Biochemist: This site on a Solanum TF-B3 domain-containing protein mixes an open strand edge, greasy helical side chains and scattered charges. How can a minibinder cover the greasy parts while satisfying the polar ones?

The target is: MLMIPFFEMFEYILRYWTLDVAKSLEIDCNVCVDMLDVSEENVPKKYEGGSVWFRKLPNDDISFWCVELFNSRRLGDGDEIGLYWDPRSSTLVFKLLSQVVS

The starting binder is: PPPLRWLRLLLNDPERLRRRRRASLRIRENPDGTITFTFHYEYYRGEDADPDDDADIGRVTAVVVVDKDGDFSWNSVRDSLMSQVRRAVAQ

In silico complex, binder last:
């Protein structure tokens, strides 16, 4: 699970969503999205079927969930990632920017 | 290619979360066929602000009301909300 401050969620992702989807997030529903992992050049990996979702927390920040991604990329503390919303395909784009070697 | 606007995050970054600008958005459909967007925002009233001293924390409530069936966009709503925030913080 990754926590995203609400201001950044709004500025980078939520502003591109439809009103109905934004309302679902506001009422604490899980909002599922398709995701494209572009961390490896020319080897994109798709996540579909509800494995990627957002949920609003009681403190109004947003949690991002994708167990398969975290496992396959061995994501851990100190790793840096990038998220980008592509409004043309309604797809979340993920990139692993740096990873702590341990 | 156009500039990309990546949100960059460190996993498990409690210091960023502790010092983040706190905000929330509520969306309500009103019986008269309008939609109210209410944005709450907290900011520190200076570089030396004490997060435990409520007098050092500024608070803004920005409100936008649009027609449910009208033409509106998130960019227009966002720009109006943030204009209200910037005006209040500058006071």
């Amino acid at each position: 699970m990754l926590m995203i401050p609400f201001f950044e969620m709004f500025e980078y992702i939520l502003r591109y969503w439809t009103l109905d989807v934004a309302k679902s997030l506001e009422i604490d529903c899980n909002v599922c999205v398709d995701m494209l992992d572009v961390s490896e050049e020319n080897v994109p990996k798709k996540y579909e079927g509800g494995s990627v979702w957002f949920r609003k927390l009681p403190n109004d920040d947003i949690s991002f969930w994708c167990v398969e991604l975290f496992n396959s990329r061995r994501l851990g503390d100190g790793d840096e990632i990038g998220l980008y919303w592509d409004p043309r395909s309604s797809t979340l784009v993920f990139k692993l920017l740096s990873q702590v070697v341990s | 290619p156009p500039p990309l606007r990546w949100l960059r995050l460190l996993l498990n970054d409690p210091e960023r979360l502790r010092r983040r600008r706190r905000a929330s958005l509520r969306i309500r459909e009103n019986p008269d066929g309008t939609i109210t967007f209410t944005f709450h925002y907290e900011y520190y009233r200076g570089e030396d602000a004490d997060p435990d001293d409520d007098a050092d924390i500024g608070r803004v409530t920005a409100v936008v009301v649009v027609d449910k069936d009208g033409d509106f966009s998130w960019n227009s709503v966002r720009d109006s909300l943030m204009s209200q925030v910037r005006r209040a913080v500058a006071q």

Structural biologist: All the structures and outcomes here are computed, not measured. Each round mutates the baseline, meaning the best binder so far, and only improvements carry forward.

Biochemist: What does Leu10Arg do?

Structural biologist: It is predicted to strengthen binding and becomes the baseline. On the binder's first strand, leucine lies against target Glu80, whereas arginine reaches target Gly78. A positive side chain plausibly suits this acidic neighbourhood.

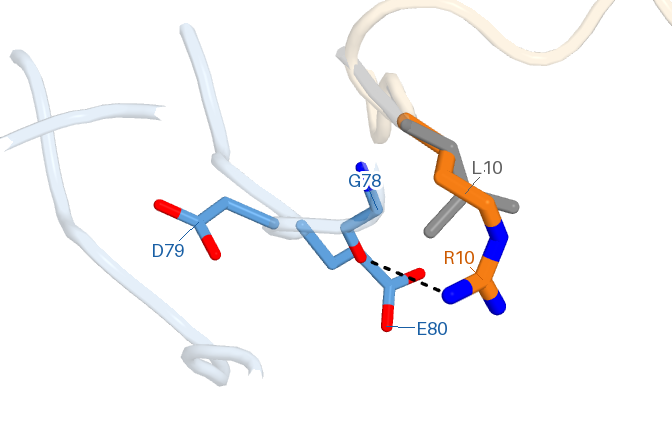
Leu10Arg, with the old side chain gray, the new one orange, and target Gly78, Asp79 and Glu80 blue. In every panel, a dashed line is a polar contact in that particular model; the description keeps to bonds found in a majority of the models.

Biochemist: And Lys68Glu + Arg78Tyr?

Structural biologist: Predicted affinity is essentially unchanged, so neither stays. Loop position 68 has no lasting target contact either way. On the second helix, tyrosine meets target Phe10, Glu11 and Arg15. It removes arginine's repulsion with Arg15 but also its salt bridge to Glu11, perhaps an even trade.

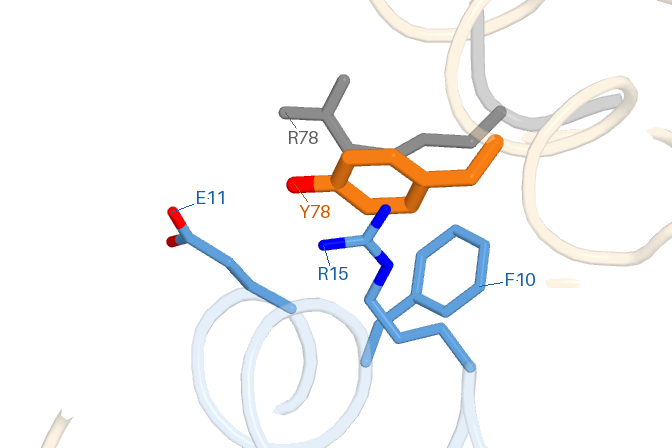
Arg78Tyr beside target Phe10, Glu11 and Arg15.

Biochemist: What about Leu7Tyr + Ser24Asp?

Structural biologist: A large predicted loss. Tyr7 keeps the first strand's backbone bond to target Leu83 and reaches target Ile4, which binder Leu9 loses. On the second strand, Asp24 pairs with target Lys56 but puts a negative charge beside target Asp60, where serine is neutral. Crowding or repulsion could be responsible.

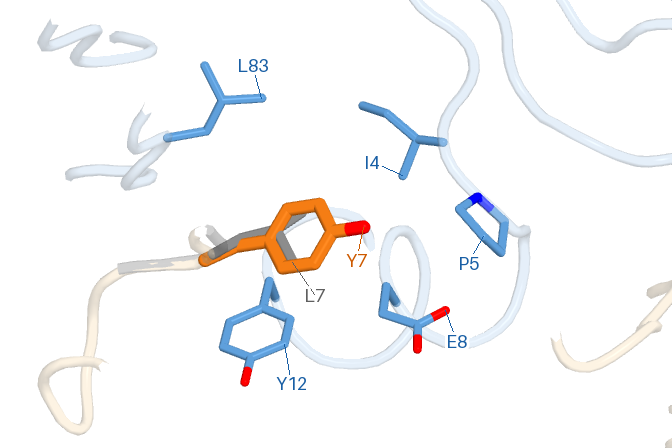
Leu7Tyr among target Ile4, Glu8, Tyr12 and Leu83.

Biochemist: How does Leu4Phe + Leu9Met fare?

Structural biologist: It scores level with the baseline, which stands. Phe4, in the opening loop, meets target Tyr84 more fully. Met9 reproduces leucine's strand contacts with target Leu2, Ile4 and Ile81, suggesting that either flexible hydrophobe fits.

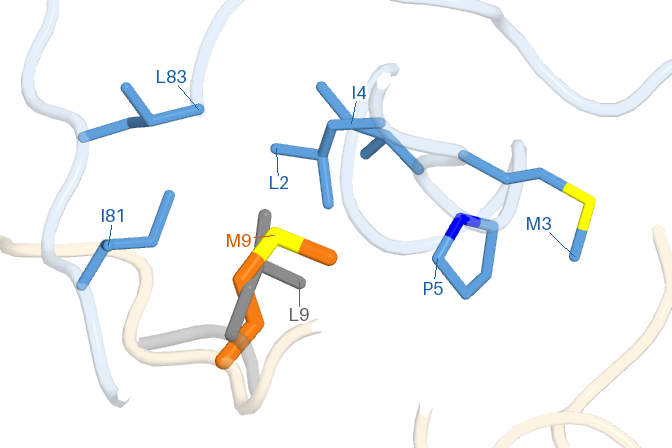
Leu9Met near target Leu2, Ile4 and Ile81.

Biochemist: Arg20His + Ala23Met?

Structural biologist: The modelled interface deteriorates sharply. Histidine keeps the loop against target Pro5 but loses the salt bridge to target Asp61, being shorter and mostly neutral. Met23, on the second strand, engages target Phe6 and Phe7 more than alanine does, yet binder Tyr41 loses Phe7. Either mutation could be costly.

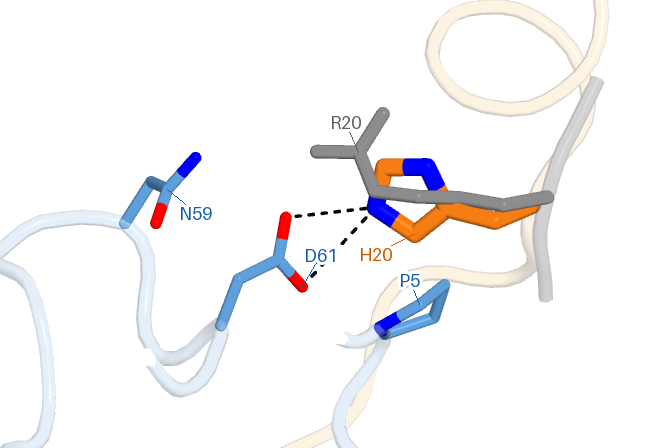
Arg20His with target Pro5, Asn59 and Asp61.

Biochemist: What happens with Arg21Ile + Leu25Phe?

Structural biologist: Predicted affinity is much lower. Loop residue 21 gives up target Phe7, and neighbouring binder Arg20 leaves target Pro5. On the second strand, Phe25 meets target Phe6 just as leucine does, so its bulk brings no new partner.

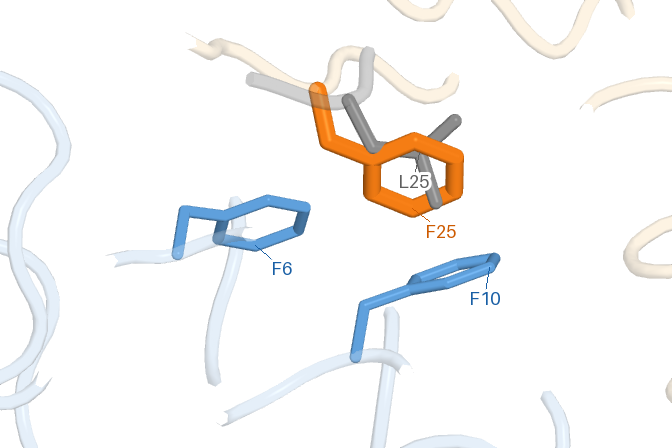
Leu25Phe beside target Phe6 and Phe10.

Biochemist: And Ser73Thr?

Structural biologist: No appreciable predicted change, so serine stays. Neither side chain holds onto the target from this loop. A salt bridge appears between binder Arg10 and target Glu80, without evident benefit.

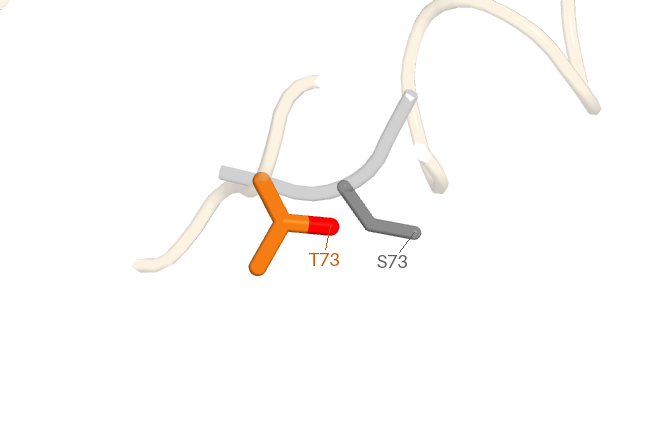
Ser73Thr, with no target residue near enough to draw.

Biochemist: What does Phe39Tyr + Arg78Tyr give?

Structural biologist: A predicted gain, and both join the baseline. On the third strand, residue 39 shifts from target Phe6 and Phe7 to Phe6 and Phe10. Tyr78 again replaces mixed charge interactions with a ring against target Phe10, Glu11 and Arg15. Its earlier neutral round suggests that Tyr39 or the combination matters, but neither appears alone.

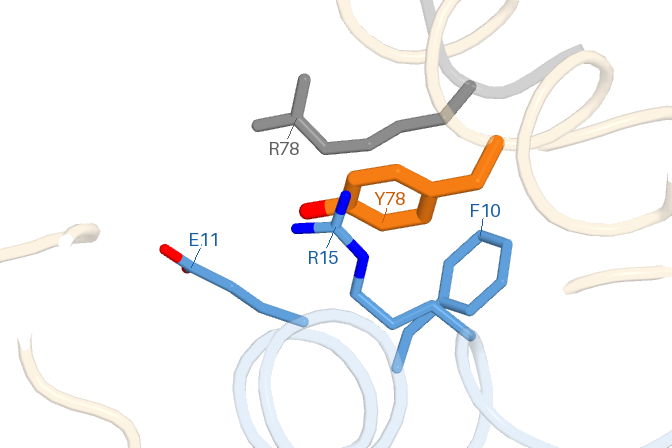
Arg78Tyr with target Phe10, Glu11 and Arg15.

Biochemist: Ser24Arg + Glu29Val?

Structural biologist: This pair is predicted to weaken binding. Both sit on the second strand. Arg24 remains against target Asp60 without forming a salt bridge, while Val29 only grazes target Lys23, glutamate's charge partner. That lost pairing is a likely cost.

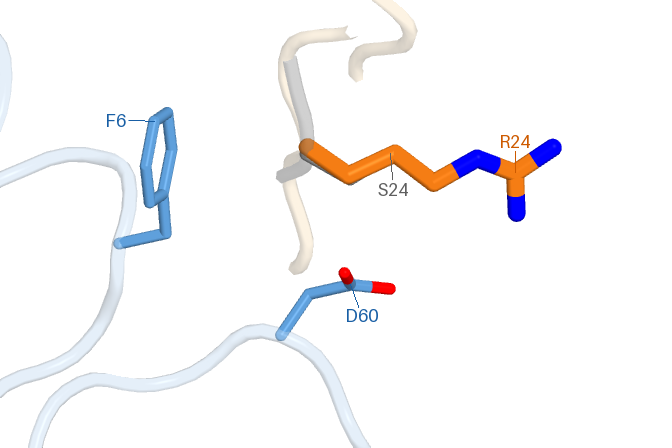
Ser24Arg near target Phe6 and Asp60.

Biochemist: How about Ile35Val?

Structural biologist: It scores below the baseline. Both versions of this third-strand residue merely brush target Leu19, but binder Phe72 loses its contact with that leucine. Isoleucine's extra carbon may support the surrounding packing.

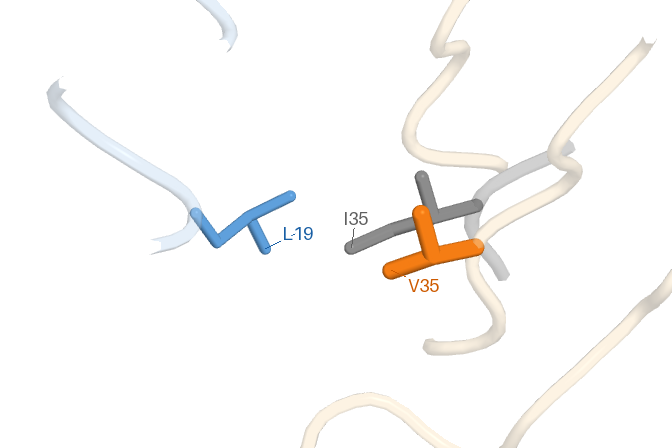
Ile35Val beside target Leu19.

Biochemist: And Arg26Glu + Tyr78His?

Structural biologist: Predicted affinity falls steeply. Reversing the charge at second-strand position 26 relieves repulsion with target Lys56 but breaks a salt bridge to target Asp60. The smaller His78 retains target Phe10 and lets go of Glu11 and Arg15. Both losses may contribute.

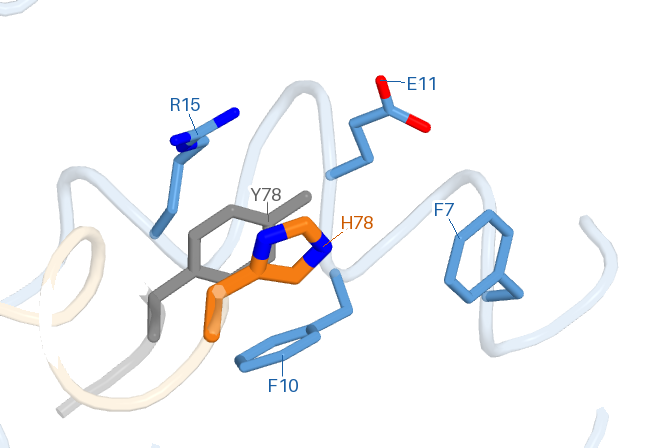
Tyr78His among target Phe7, Phe10, Glu11 and Arg15.

Biochemist: What about Arg8Leu + Tyr39Leu?

Structural biologist: The modelled interface deteriorates. On the first strand, Leu8 cannot replace arginine's salt bridge to target Glu80 and scarcely reaches target Leu97. Leu39 only skims target Phe6 and Phe10, which the tyrosine ring covers.

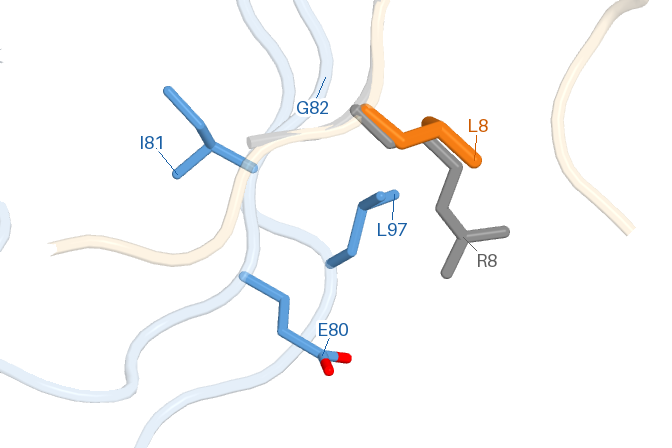
Arg8Leu with target Glu80, Ile81, Gly82 and Leu97.

Biochemist: Tyr41Phe + Tyr78Trp?

Structural biologist: It scores far below the baseline. Without its hydroxyl, third-strand residue 41 no longer rests on target Phe7. Trp78 reaches target Phe6 and Phe7 and hydrogen-bonds to Glu11, but leaves Arg15. Binder Ala23 and Tyr39 also lose aromatic contacts, so the larger ring may displace its neighbours.

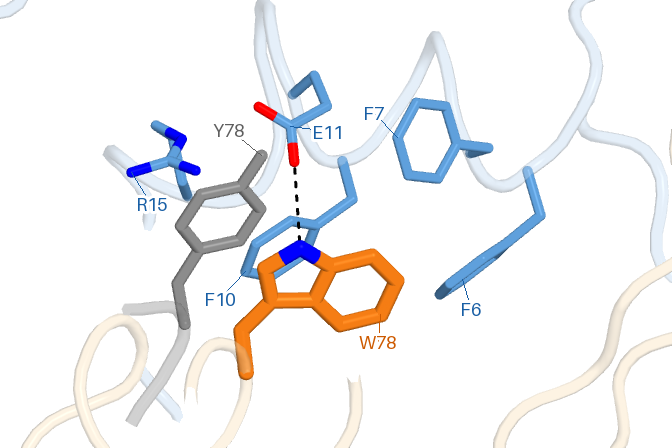
Tyr78Trp among target Phe6, Phe7, Phe10, Glu11 and Arg15.

Biochemist: How does Arg20Gln + Met82Ser do?

Structural biologist: It is predicted to weaken binding greatly. Gln20, like histidine earlier, keeps target Pro5 but loses the bridge to Asp61. On the second helix, small, polar Ser82 gives up methionine's contact with target Phe10. A charge at position 20 looks useful, though no round isolates it.

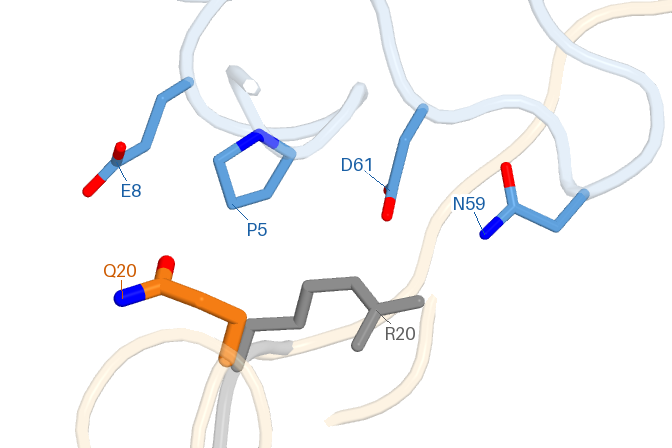
Arg20Gln near target Pro5, Glu8, Asn59 and Asp61.

Biochemist: What does Ser73Thr do on the present baseline?

Structural biologist: This time it brings a large predicted loss, and the binder cannot be placed reliably on the target. Ser73 has no persistent target partner, so contacts do not explain the result. Given the earlier neutral outcome, it deserves caution.

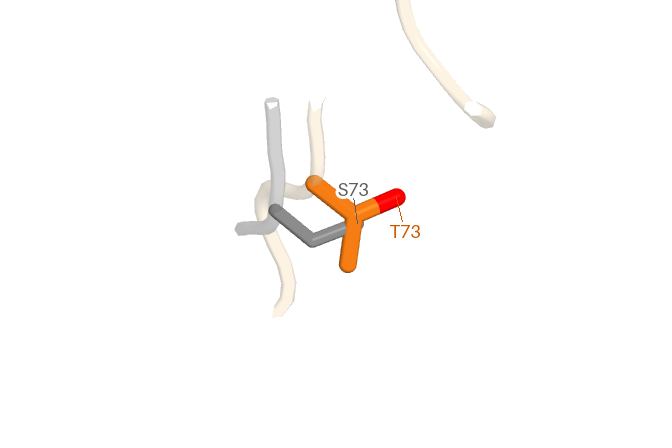
Ser73Thr, with no target residue within drawing range.

Biochemist: What comes of Leu7Ala + Glu29Gln?

Structural biologist: The modelled interface deteriorates badly. On the first strand, Ala7 keeps the backbone bond to target Leu83 and the contact with Tyr12, but no longer reaches Glu8, and nearby binder Leu9 loses target Leu2. On the second strand, neutral Gln29 offers target Lys23 a hydrogen bond in place of a salt bridge. Thinner packing, the lost charge pair or both may be responsible.

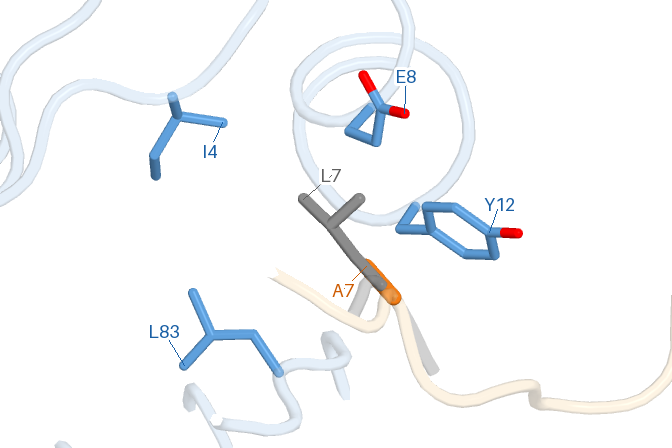
Leu7Ala among target Ile4, Glu8, Tyr12 and Leu83.

Biochemist: And Phe37Tyr?

Structural biologist: Predicted affinity is lower. Either ring lies against target Leu19 from the third strand, so the contacts offer no explanation. The added hydroxyl may be poorly accommodated in greasy surroundings.

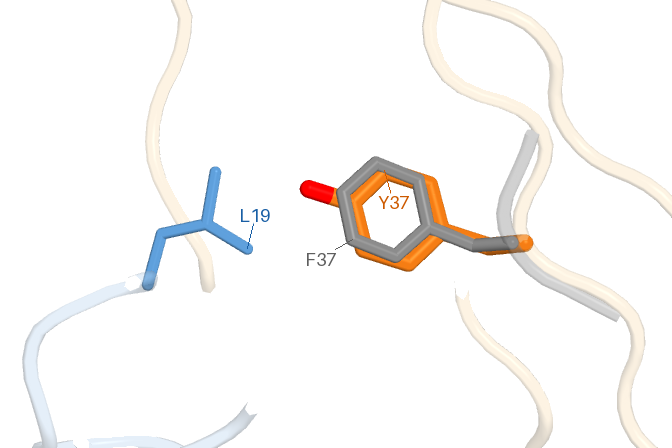
Phe37Tyr beside target Leu19.

Biochemist: Ile27Phe + Ile35His?

Structural biologist: A predicted loss. On the second strand, Ile27 spans target Ala22, Lys23 and Glu26, whereas phenylalanine keeps only Lys23. His35 makes just glancing contact with target Leu19 and Lys23. Branched aliphatic side chains may fit this helix face better than rings.

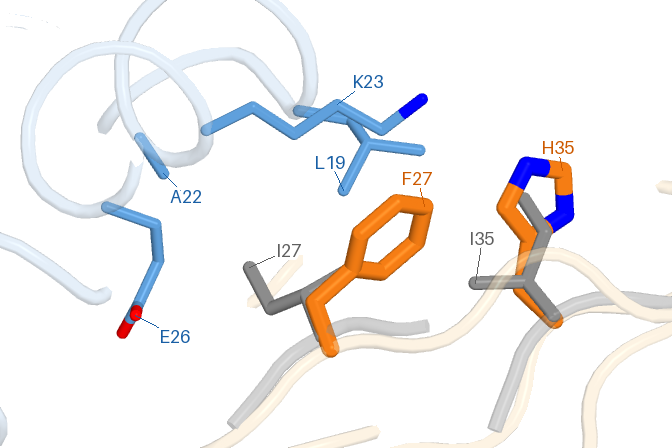
Ile27Phe + Ile35His with target Leu19, Ala22, Lys23 and Glu26.

Biochemist: What about Leu4Pro + Trp74Leu?

Structural biologist: The modelled interface improves, and both are kept. Leu4 has no steady partner in the baseline, while Pro4 nestles against target Tyr16, Tyr84 and Pro87. On the second helix, Leu74 trades tryptophan's contacts with target Phe10, Leu14, Leu19 and Ala22 for Trp17, retaining Arg15. New backbone hydrogen bonds link binder Pro2 to target Tyr16 and binder Asn75 to target Arg15. Proline may steady the loop, or leucine may let the helix settle closer; their effects cannot be separated.

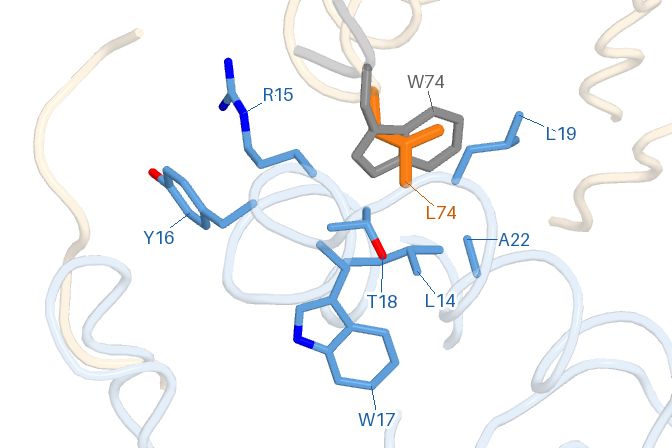
Trp74Leu among target Leu14, Arg15, Trp17, Leu19 and Ala22.

Biochemist: Which design comes out best overall?

Structural biologist: The one carrying Leu4Pro + Leu10Arg + Phe39Tyr + Trp74Leu + Arg78Tyr. Its predicted affinity is far higher than the starting binder's, and its interface is modelled with confidence.

Its sequence is: PPPPRWLRLRLNDPERLRRRRRASLRIRENPDGTITFTYHYEYYRGEDADPDDDADIGRVTAVVVVDKDGDFSLNSVYDSLMSQVRRAVAQ

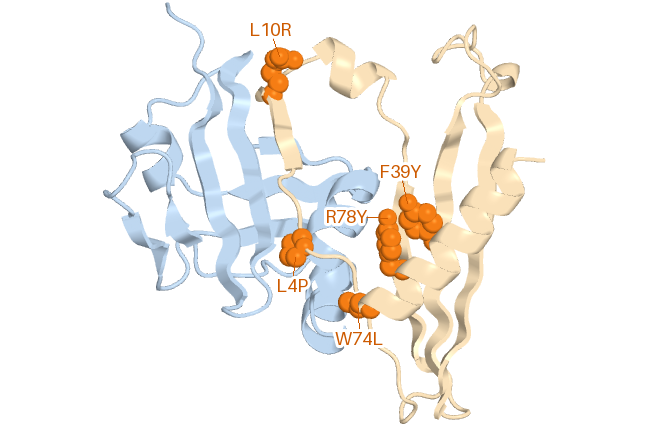
The final complex, with the target pale blue, the binder pale orange and the mutated side chains as orange spheres.

Biochemist: So what does this target want from a binder?

Structural biologist: The predictions favor a strand whose Leu7, Leu9 and Leu11 pair through the backbone with the target's edge between Gly78 and Leu83, while covering nearby hydrophobic surface. Ahead of it, binder Pro4 and Trp6 lie against target Tyr84. Binder tyrosines 39, 41 and 78, with Met82, cover target Phe6, Phe7 and Phe10. The binder's nonpolar Ile27, Ile35 and Phe37 suit the area around target Leu19, and leucine suffices at binder position 74, at least alongside Pro4.

Around this core, the predictions favor complementary charges: binder Arg8 with target Glu80, binder Arg20 with target Asp61, binder Glu29 with target Lys23, and binder Arg10 near the target's acidic loop. They disfavor removing those salt bridges, placing acids near target Asp60, trimming binder Leu7 or Ile35, adding a hydroxyl to binder Phe37, or replacing binder Tyr78 with histidine or tryptophan. Much of that evidence comes from paired mutations, so it is firmer as a pattern than at any one position: matched charges and well-fitting side chains are predicted to do better than extra bulk.